Substitutions in an antibody Fv against receptor-type tyrosine-protein phosphatase F

The target is a fibronectin type-III domain of mouse receptor-type tyrosine-protein phosphatase F. The site spans several strands, with exposed charged and hydrophobic side chains, and an adjoining loop rich in glycine and valine.

Target: QPADFQANAESDTRIQLSWLLPPQERIVKYELVYWAAEDEGQQHKVTFDPTSSYTLEDLKPDTLYHFQLAARSDLGVGVFTPTVEARTAQS

Starting Fv: VH: QVQLVQSGAEVKKPGASVKVSCKGSGYTFGNSELHWVRQAPGQRLEWIGEILPNSGVAKYNQKFKGRVTLTVDISASTAYMELSSLRSEDTAVYYCAREDYSGDPGLDIWGQGTLVTVSS VL: DVVMTQSPLSLPVTPGEPASISCRSSQSLSPPNAPDQLNWYLQKPGQSPQLLIYGASKLFSGVPDRFSGSGSGTDFTLKISRVEAEDVGVYYCMQVLFFPFTFGQGTKVEIK

Predicted structure:
């Protein structure tokens, strides 16, 4: 699982996610699952190329979001992180 | 050479269970997601769920509300879908399909399908 | 669940002519900094589905370049520049952003 996975609100509609890239694993993709806490039934899955950060945009203001991240390597999808959360700012 | 081969057709009575197998060959089974999709006669494709073979973690379409269980025997390169409390509307062709994480996104390899018929 | 709506549901074509299939989703399929999460499949008569397009517009390996995908957000289009007899079957769009993943009704392409 990705190390030091963190979420920080950048604005009322944006949250930046960050983590550490493992130097010895060949990461092929990352998988992100996220949802608003008030709408747990509407989860999203995003797959993206290797990087150490990802910024979500067009989020609802003053809303608590939950995030889980997993690395995909030559051996398949790794363990998802524990849930990390952040709240967007008020408008 | 990359293929998914499913178990044969089944005829079941309402209330029974069915377990469909899906064996992968020609690739490393743990390097992909495995999805299950069904198609009732004359109907659209319907996603049942997905499983990550290495962790055994599954996600399910809530329409099936605990009637479906997805499992994997990684050492046999075989996935299983078990559907319980069968009803006549469960009559369908059931497919397994993979998304290869070393290649392009999407369900690139599909099994041949398994017809499950539920009749009284 | 996200509702995927295709039109037309039946598309009779003459070989050599173009074809166009529309797919609309009830919610935007555009995540930040990633392709639209919309795939297209063809199910030929008696066969399992096969992947044609991923990421709304990206051609899957081995698929003929007469197929193309376009659109973003909620409106997507699959085009066949010159239909061939082997292109008959049912075409499905599939959204892969929101659980549960959902398919359109299908568009049956047949030779008239």
């Amino acid at each position: 699982q990705p190390a030091d996975f963190q979420a920080n609100a950048e604005s009322d509609t944006r949250i930046q996610l960050s983590w550490l890239l493992p130097p010895q694993e060949r990461i092929v993709k990352y998988e992100l699952v996220y949802w608003a806490a008030e709408d747990e039934g509407q989860q999203h899955k995003v797959t993206f190329d290797p990087t150490s950060s990802y910024t979500l945009e067009d989020l609802k203001p003053d809303t608590l979001y939950h995030f889980q991240l997993a690395a995909r390597s030559d051996l398949g999808v790794g363990v998802f992180t524990p849930t990390v959360e952040a709240r967007t700012a008020q408008s | 050479q990359v293929q998914l081969v499913q178990s044969g057709a089944e005829v079941k009575k309402p209330g029974a269970s069915v377990k469909v197998s899906c064996k992968g060959s020609g690739y490393t089974f743990g390097n992909s997601e495995l999805h299950w999709v069904r198609q009732a006669p004359g109907q659209r494709l319907e996603w049942i769920g997905e499983i990550l073979p290495n962790s055994g973690v599954a996600k399910y379409n809530q329409k099936f509300k605990g009637r479906v269980t997805l499992t994997v025997d990684i050492s046999a390169s075989t996935a299983y879908m078990e559907l319980s409390s069968l009803r006549s509307e469960d009559t369908a062709v059931y497919y397994c399909a993979r998304e290869d994480y070393s290649g392009d996104p999407g369900l690139d390899i599909w099994g041949q399908g398994t017809l499950v018929t539920v009749s009284s | 669940d996200v509702v995927m709506t295709q039109s037309p549901l039946s598309l009779p074509v003459t070989p050599g002519e173009p074809a166009s299939i529309s797919c609309r989703s009830s919610q935007s399929l555009s995540p930040p900094n990633a392709p639209d999460q919309l795939n297209w499949y063809l199910q030929k008569p008696g066969q399992s589905p096969q992947l044609l397009i991923y990421g709304a517009s990206k051609l899957f390996s081995g698929v003929p370049d007469r197929f193309s995908g376009s659109g973003s957000g909620t409106d997507f289009t699959l085009k066949i520049s010159r239909v061939e007899a082997e292109d008959v079957g049912v075409y499905y769009c599939m959204q892969v952003l929101f659980f549960p993943f959902t398919f359109g009704q299908g568009t049956k392409v047949e030779i008239k």

All structures and binding effects here come from prediction, not from experiments. Numbering runs sequentially along each chain. Antibody residues carry VH or VL, and unprefixed residues belong to the target.

Initially, VH E33 and VH E50 form salt bridges with K45, CDR-L3 pairs with the backbone of Q43 and K45, and the heavy-chain loops meet the stretch from D74 to V77. Each design is compared with the parent sequence, meaning the best one so far.

1. VH E50Q is predicted to impair binding and is dropped. The CDR-H2 glutamate forms a salt bridge with K45, whereas the glutamine variant cannot be placed reliably on the target. Glutamine keeps the shape but removes the charge, so the charge probably matters.

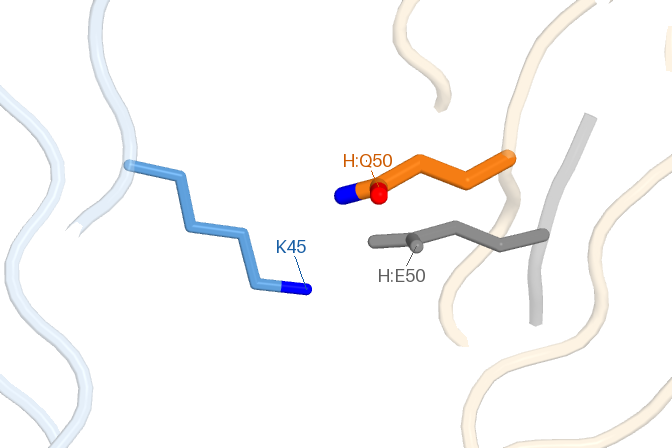
VH E50Q beside target K45, with the old side chain gray, the new one orange and target residues blue. Here and below, any dashes link polar atoms that lie close in one sampled model; the discussion ignores those that don't recur across predictions.

2. VL P32I is also predicted to impair binding. This CDR-L1 proline rests against L56 and E57 while its backbone hydrogen-bonds to Y54. Isoleucine yields no dependable complex, perhaps because the ring holds the loop in shape. Proline stays.

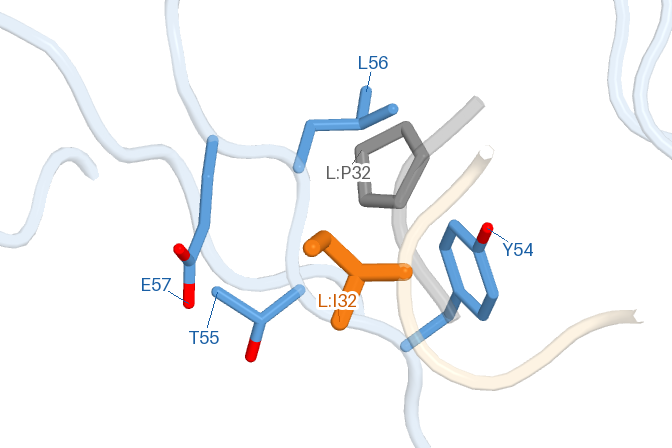
VL P32I with target Y54, T55, L56 and E57.

3. VH S102N + VL F98Y leaves predicted binding about the same and is not kept. VH position 102 goes from no stable contact to grazing D74, and either ring at VL 98 lies against H44. Elsewhere, VH N54 loses its hydrogen bond to the L75 backbone.

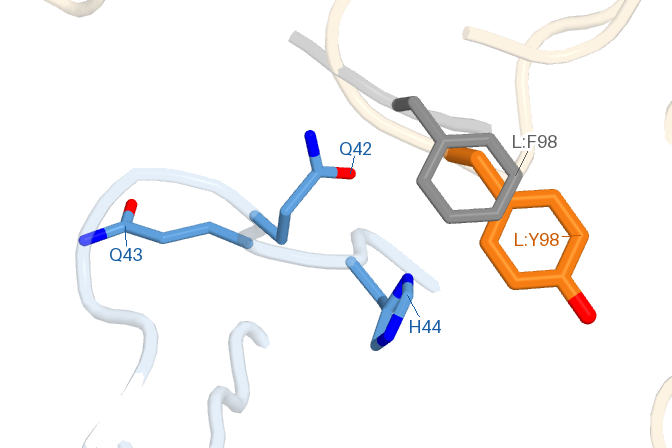
VL F98Y with target Q42, Q43 and H44.

4. VH Y101H is predicted to improve binding and enters the parent sequence. The CDR-H3 tyrosine hydrogen-bonds to E31 and contacts R72 and V77, while histidine sits against G76. VH E99 gains a salt bridge with K45, though it also nears the like-charged E31, and VL F99 gains contact with H44. The smaller ring may let the interface resettle, outweighing the hydrogen bonds that VH N31 and VH N54 lose to D74 and L75.

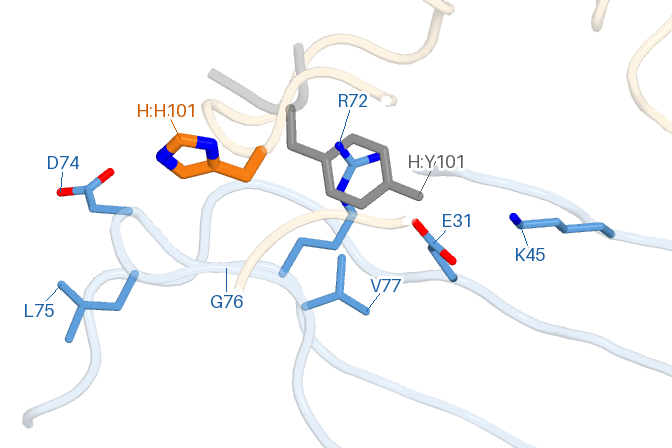
VH Y101H among target E31, K45, R72, G76 and V77.

5. With VH N31L + VL F98Y, the prediction is impaired binding, so neither is kept. In CDR-H1, leucine still touches L75 and G76 but lacks the asparagine residue's hydrogen bonds to the L75 and V77 backbone. VL Y98 stays on H44, while VL L97 leaves it. VL F98Y was tolerated in design 3, which casts suspicion on the leucine without isolating it.

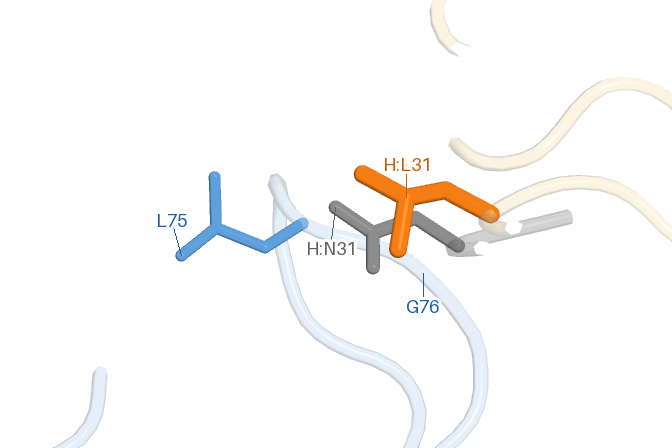
VH N31L beside target L75 and G76.

6. VH E33N + VH L52D + VH G103A + VL F99W is predicted to impair binding and is discarded. In the parent sequence, VH E33 pairs with K45, VH L52 touches F80, VH G103 skims the surface, and VL F99 lies along Q43 to K45. The variant has no trustworthy docked arrangement. Lost charge pairing or tryptophan's bulk could be responsible, but the causes cannot be separated.

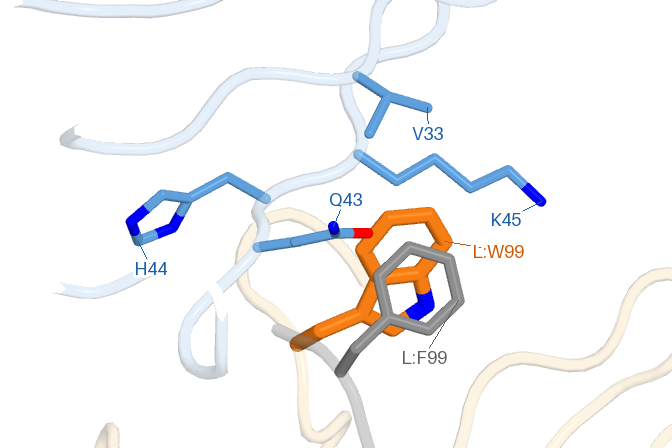
VL F99W with target V33, Q43, H44 and K45.

7. VH L52N + VL A34V is predicted to improve binding, and both carry forward. VH N52 trades leucine's contact with F80 for contact with V77 and a hydrogen bond to the G78 backbone. In CDR-L1, valine settles against F48, which alanine only brushes. VH G30 and VH N54 also gain hydrogen bonds to the V77 backbone. Either the polar pairing or the added hydrophobic contact could account for the gain.

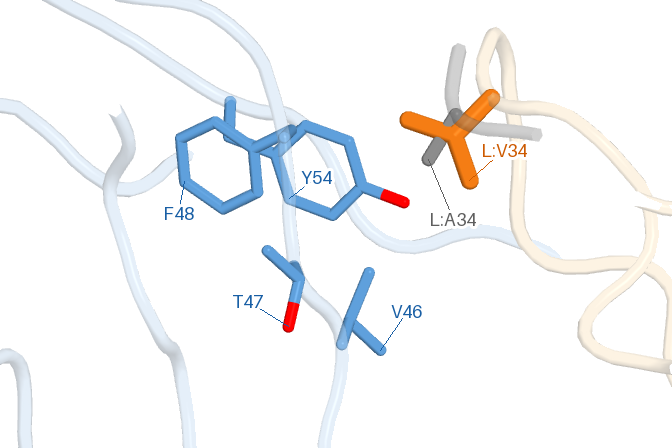
VL A34V with target V46, T47, F48 and Y54.

8. VH N54L + VH G103L is predicted to impair binding, and the parent sequence stands. VH N54 hydrogen-bonds to the V77 backbone, and the VH G103 backbone to K29, but the leucines merely graze L75 and R72, respectively. VH G30 and VH N52 lose hydrogen bonds too, suggesting a wider disturbance along the target loop.

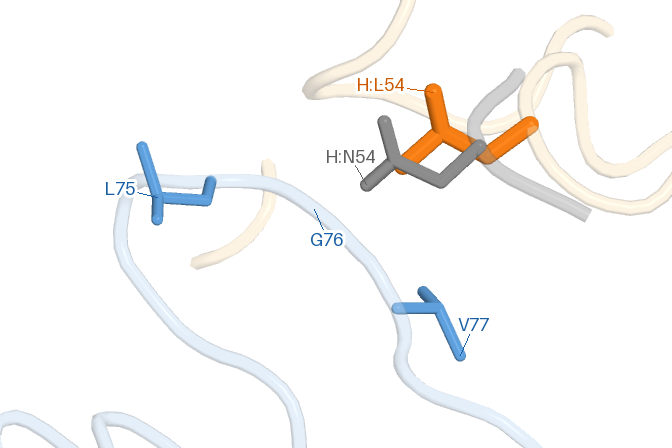
VH N54L near target L75, G76 and V77.

9. VH E50W is set aside, as it is predicted to impair binding. Tryptophan lies against K45 and F80 but cannot form glutamate's salt bridge, and VL P32 loses contact with L56. Together with design 1, this suggests that neither a neutral amide nor a large ring replaces the negative charge.

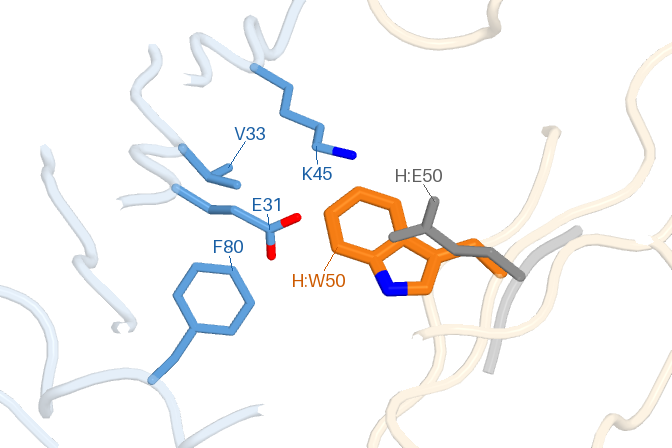
VH E50W with target E31, V33, K45 and F80.

10. VL F98V is predicted to improve binding and joins the parent sequence. Both side chains contact Q42 and H44 from CDR-L3, so an aromatic ring appears unnecessary. VH E99 stops resting against R72, but the contacts do not explain the gain.

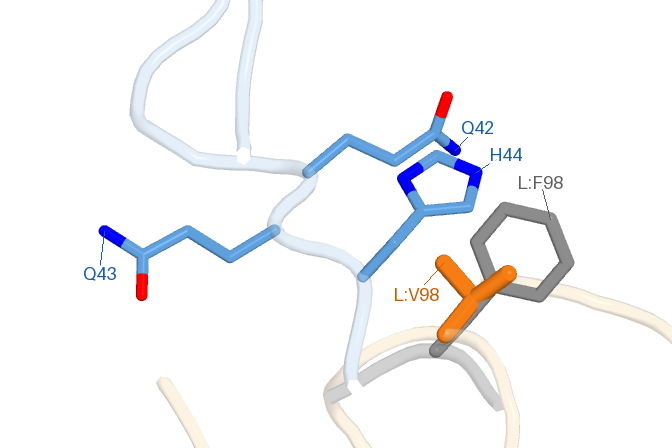
VL F98V beside target Q42, Q43 and H44.

11. VH N31A makes no real difference to predicted binding and is not adopted here. In this parent sequence the asparagine only skims R72 and D74 to V77. Alanine does likewise, so the amide seems to contribute little at this stage.

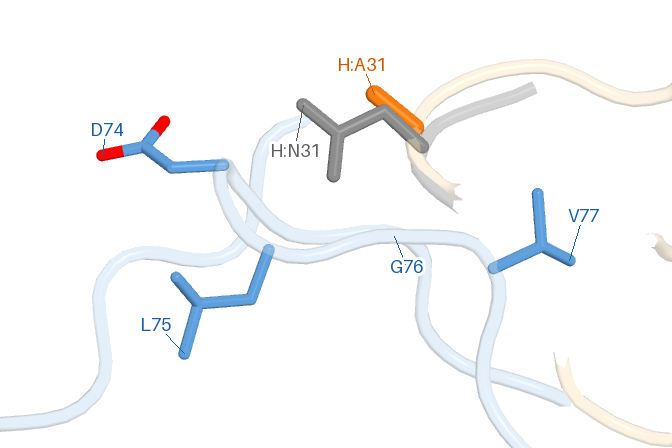
VH N31A with target D74, L75, G76 and V77.

12. VH N54L alone leaves predicted binding essentially unchanged, and the parent sequence stays. A hydrogen bond to the V77 backbone gives way to contact with G76, apparently an even trade. This points toward VH G103L, or the combination, as the trouble in design 8, although the parent sequence has since changed.

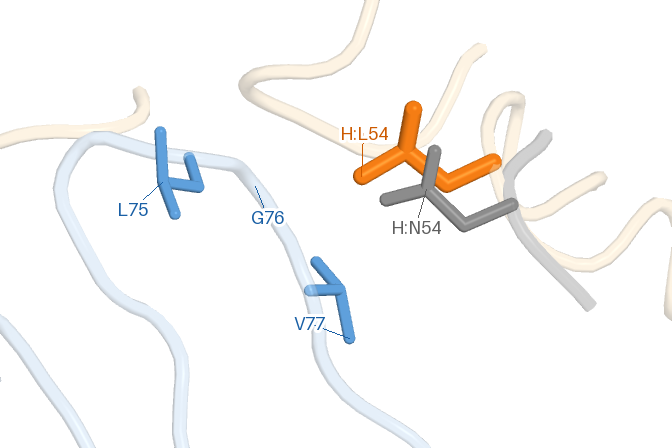
VH N54L alongside target L75, G76 and V77.

13. VH N31A + VH S32D + VH N54L + VH S55I is predicted to improve binding and becomes the parent sequence. The serines hardly reach the target, whereas VH D32 forms a salt bridge with R72 and VH I55 lies against V79. The VH A31 backbone now hydrogen-bonds to R72. VH L54 again swaps its V77 hydrogen bond for contact with G76, while VH N52 picks up a bond to the V77 backbone. Since designs 11 and 12 are neutral, the serine replacements are the likelier contributors, but neither is tested alone.

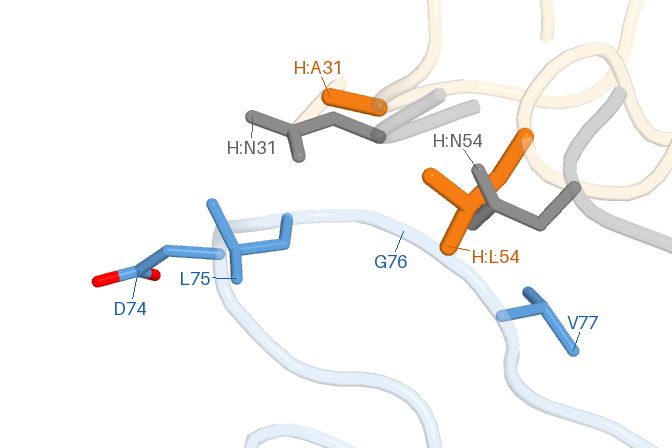
VH N31A and VH N54L with target D74, L75, G76 and V77.

14. VH G30T + VL S30R has little net effect on predicted binding and is not retained. Threonine hydrogen-bonds to the L75 backbone, which glycine only approaches, while neither residue at VL 30 holds a contact. VH H101 gains contact with R72, but VH E33 leaves V77 and VH D104 loses its salt bridge with K29. The gains and losses may cancel.

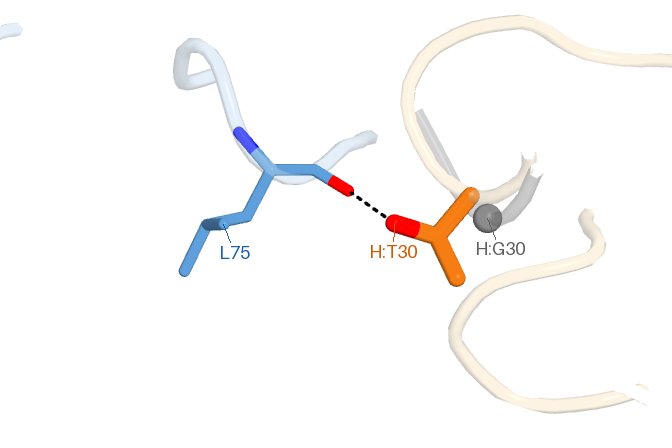
VH G30T beside target L75.

15. VL P31A is predicted to bind about as well as the parent sequence, which is kept. Alanine preserves proline's contact with V46, and VH H101 gains contact with D74. The ring seems dispensable at this CDR-L1 position.

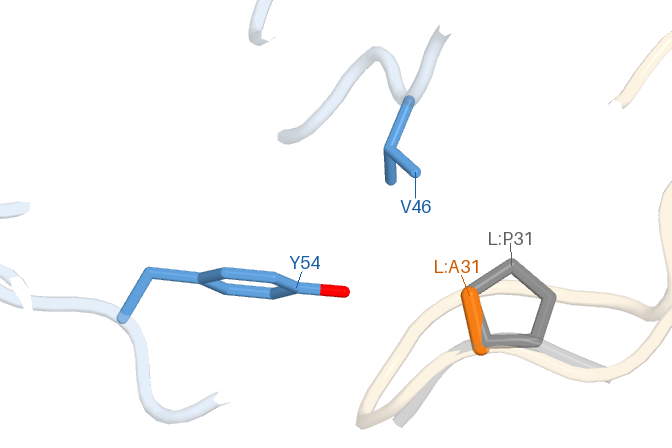
VL P31A with target V46 and Y54.

16. VH G103W leaves predicted binding much as it was and is not kept. Glycine brushes K29, T47 and R72, while tryptophan finds no lasting partner, though VH H101 gains contact with R72. The large side chain probably avoids the interface, so size alone at this CDR-H3 position would not explain design 8.

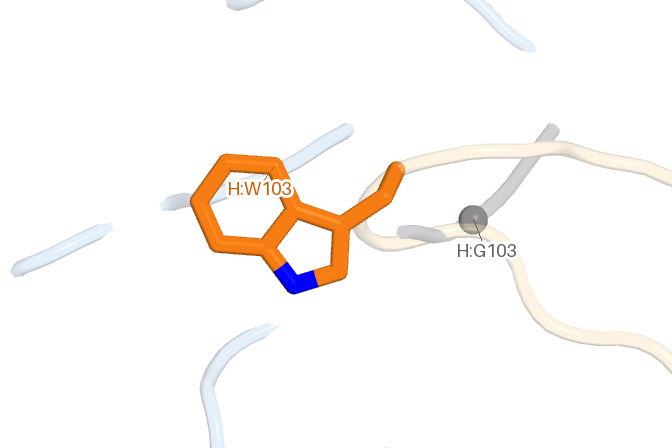
VH G103W, with the old binder laid onto the new pose and no target residue close enough to draw.

The best sequence overall is design 13, which is predicted to bind far better than the starting Fv and has a confidently modelled interface. It carries VH N31A + S32D + L52N + N54L + S55I + Y101H and VL A34V + F98V.

Final Fv: VH: QVQLVQSGAEVKKPGASVKVSCKGSGYTFGADELHWVRQAPGQRLEWIGEINPLIGVAKYNQKFKGRVTLTVDISASTAYMELSSLRSEDTAVYYCAREDHSGDPGLDIWGQGTLVTVSS VL: DVVMTQSPLSLPVTPGEPASISCRSSQSLSPPNVPDQLNWYLQKPGQSPQLLIYGASKLFSGVPDRFSGSGSGTDFTLKISRVEAEDVGVYYCMQVLVFPFTFGQGTKVEIK

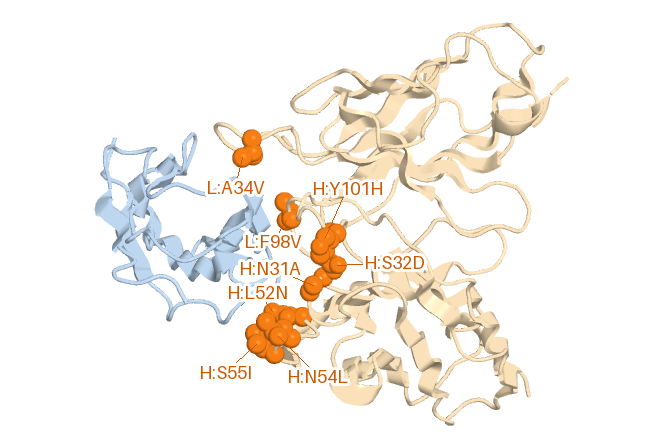
The whole final complex, with the target pale blue, the binder pale orange and side chains that differ from the start as orange spheres.

The predictions favor acidic side chains facing this target's basic residues. VH E50 pairs with K45, VH E33 and VH E99 with both K45 and R72, VH D32 with R72, and VH D104 with K29. Along G76 to V79, they favor a hydrogen-bonding asparagine at VH 52 and an aliphatic residue at VH 55, though each arrived with other substitutions. Histidine is preferred to tyrosine at VH 101.

On the light chain, the models favor nonpolar residues: VL P32 against Y54 and L56, VL V34 against V46 and F48, and valine over phenylalanine at VL 98. VL L97 and VL F99 supply the backbone pairing with K45 and Q43.

Avoid removing the charge at VH 50 or putting isoleucine at VL 32, and be wary of leucine at VH 31 or VH 103, where the evidence comes only from combinations. Larger side chains that find no partner, such as VL R30 and VH W103, bring no predicted benefit.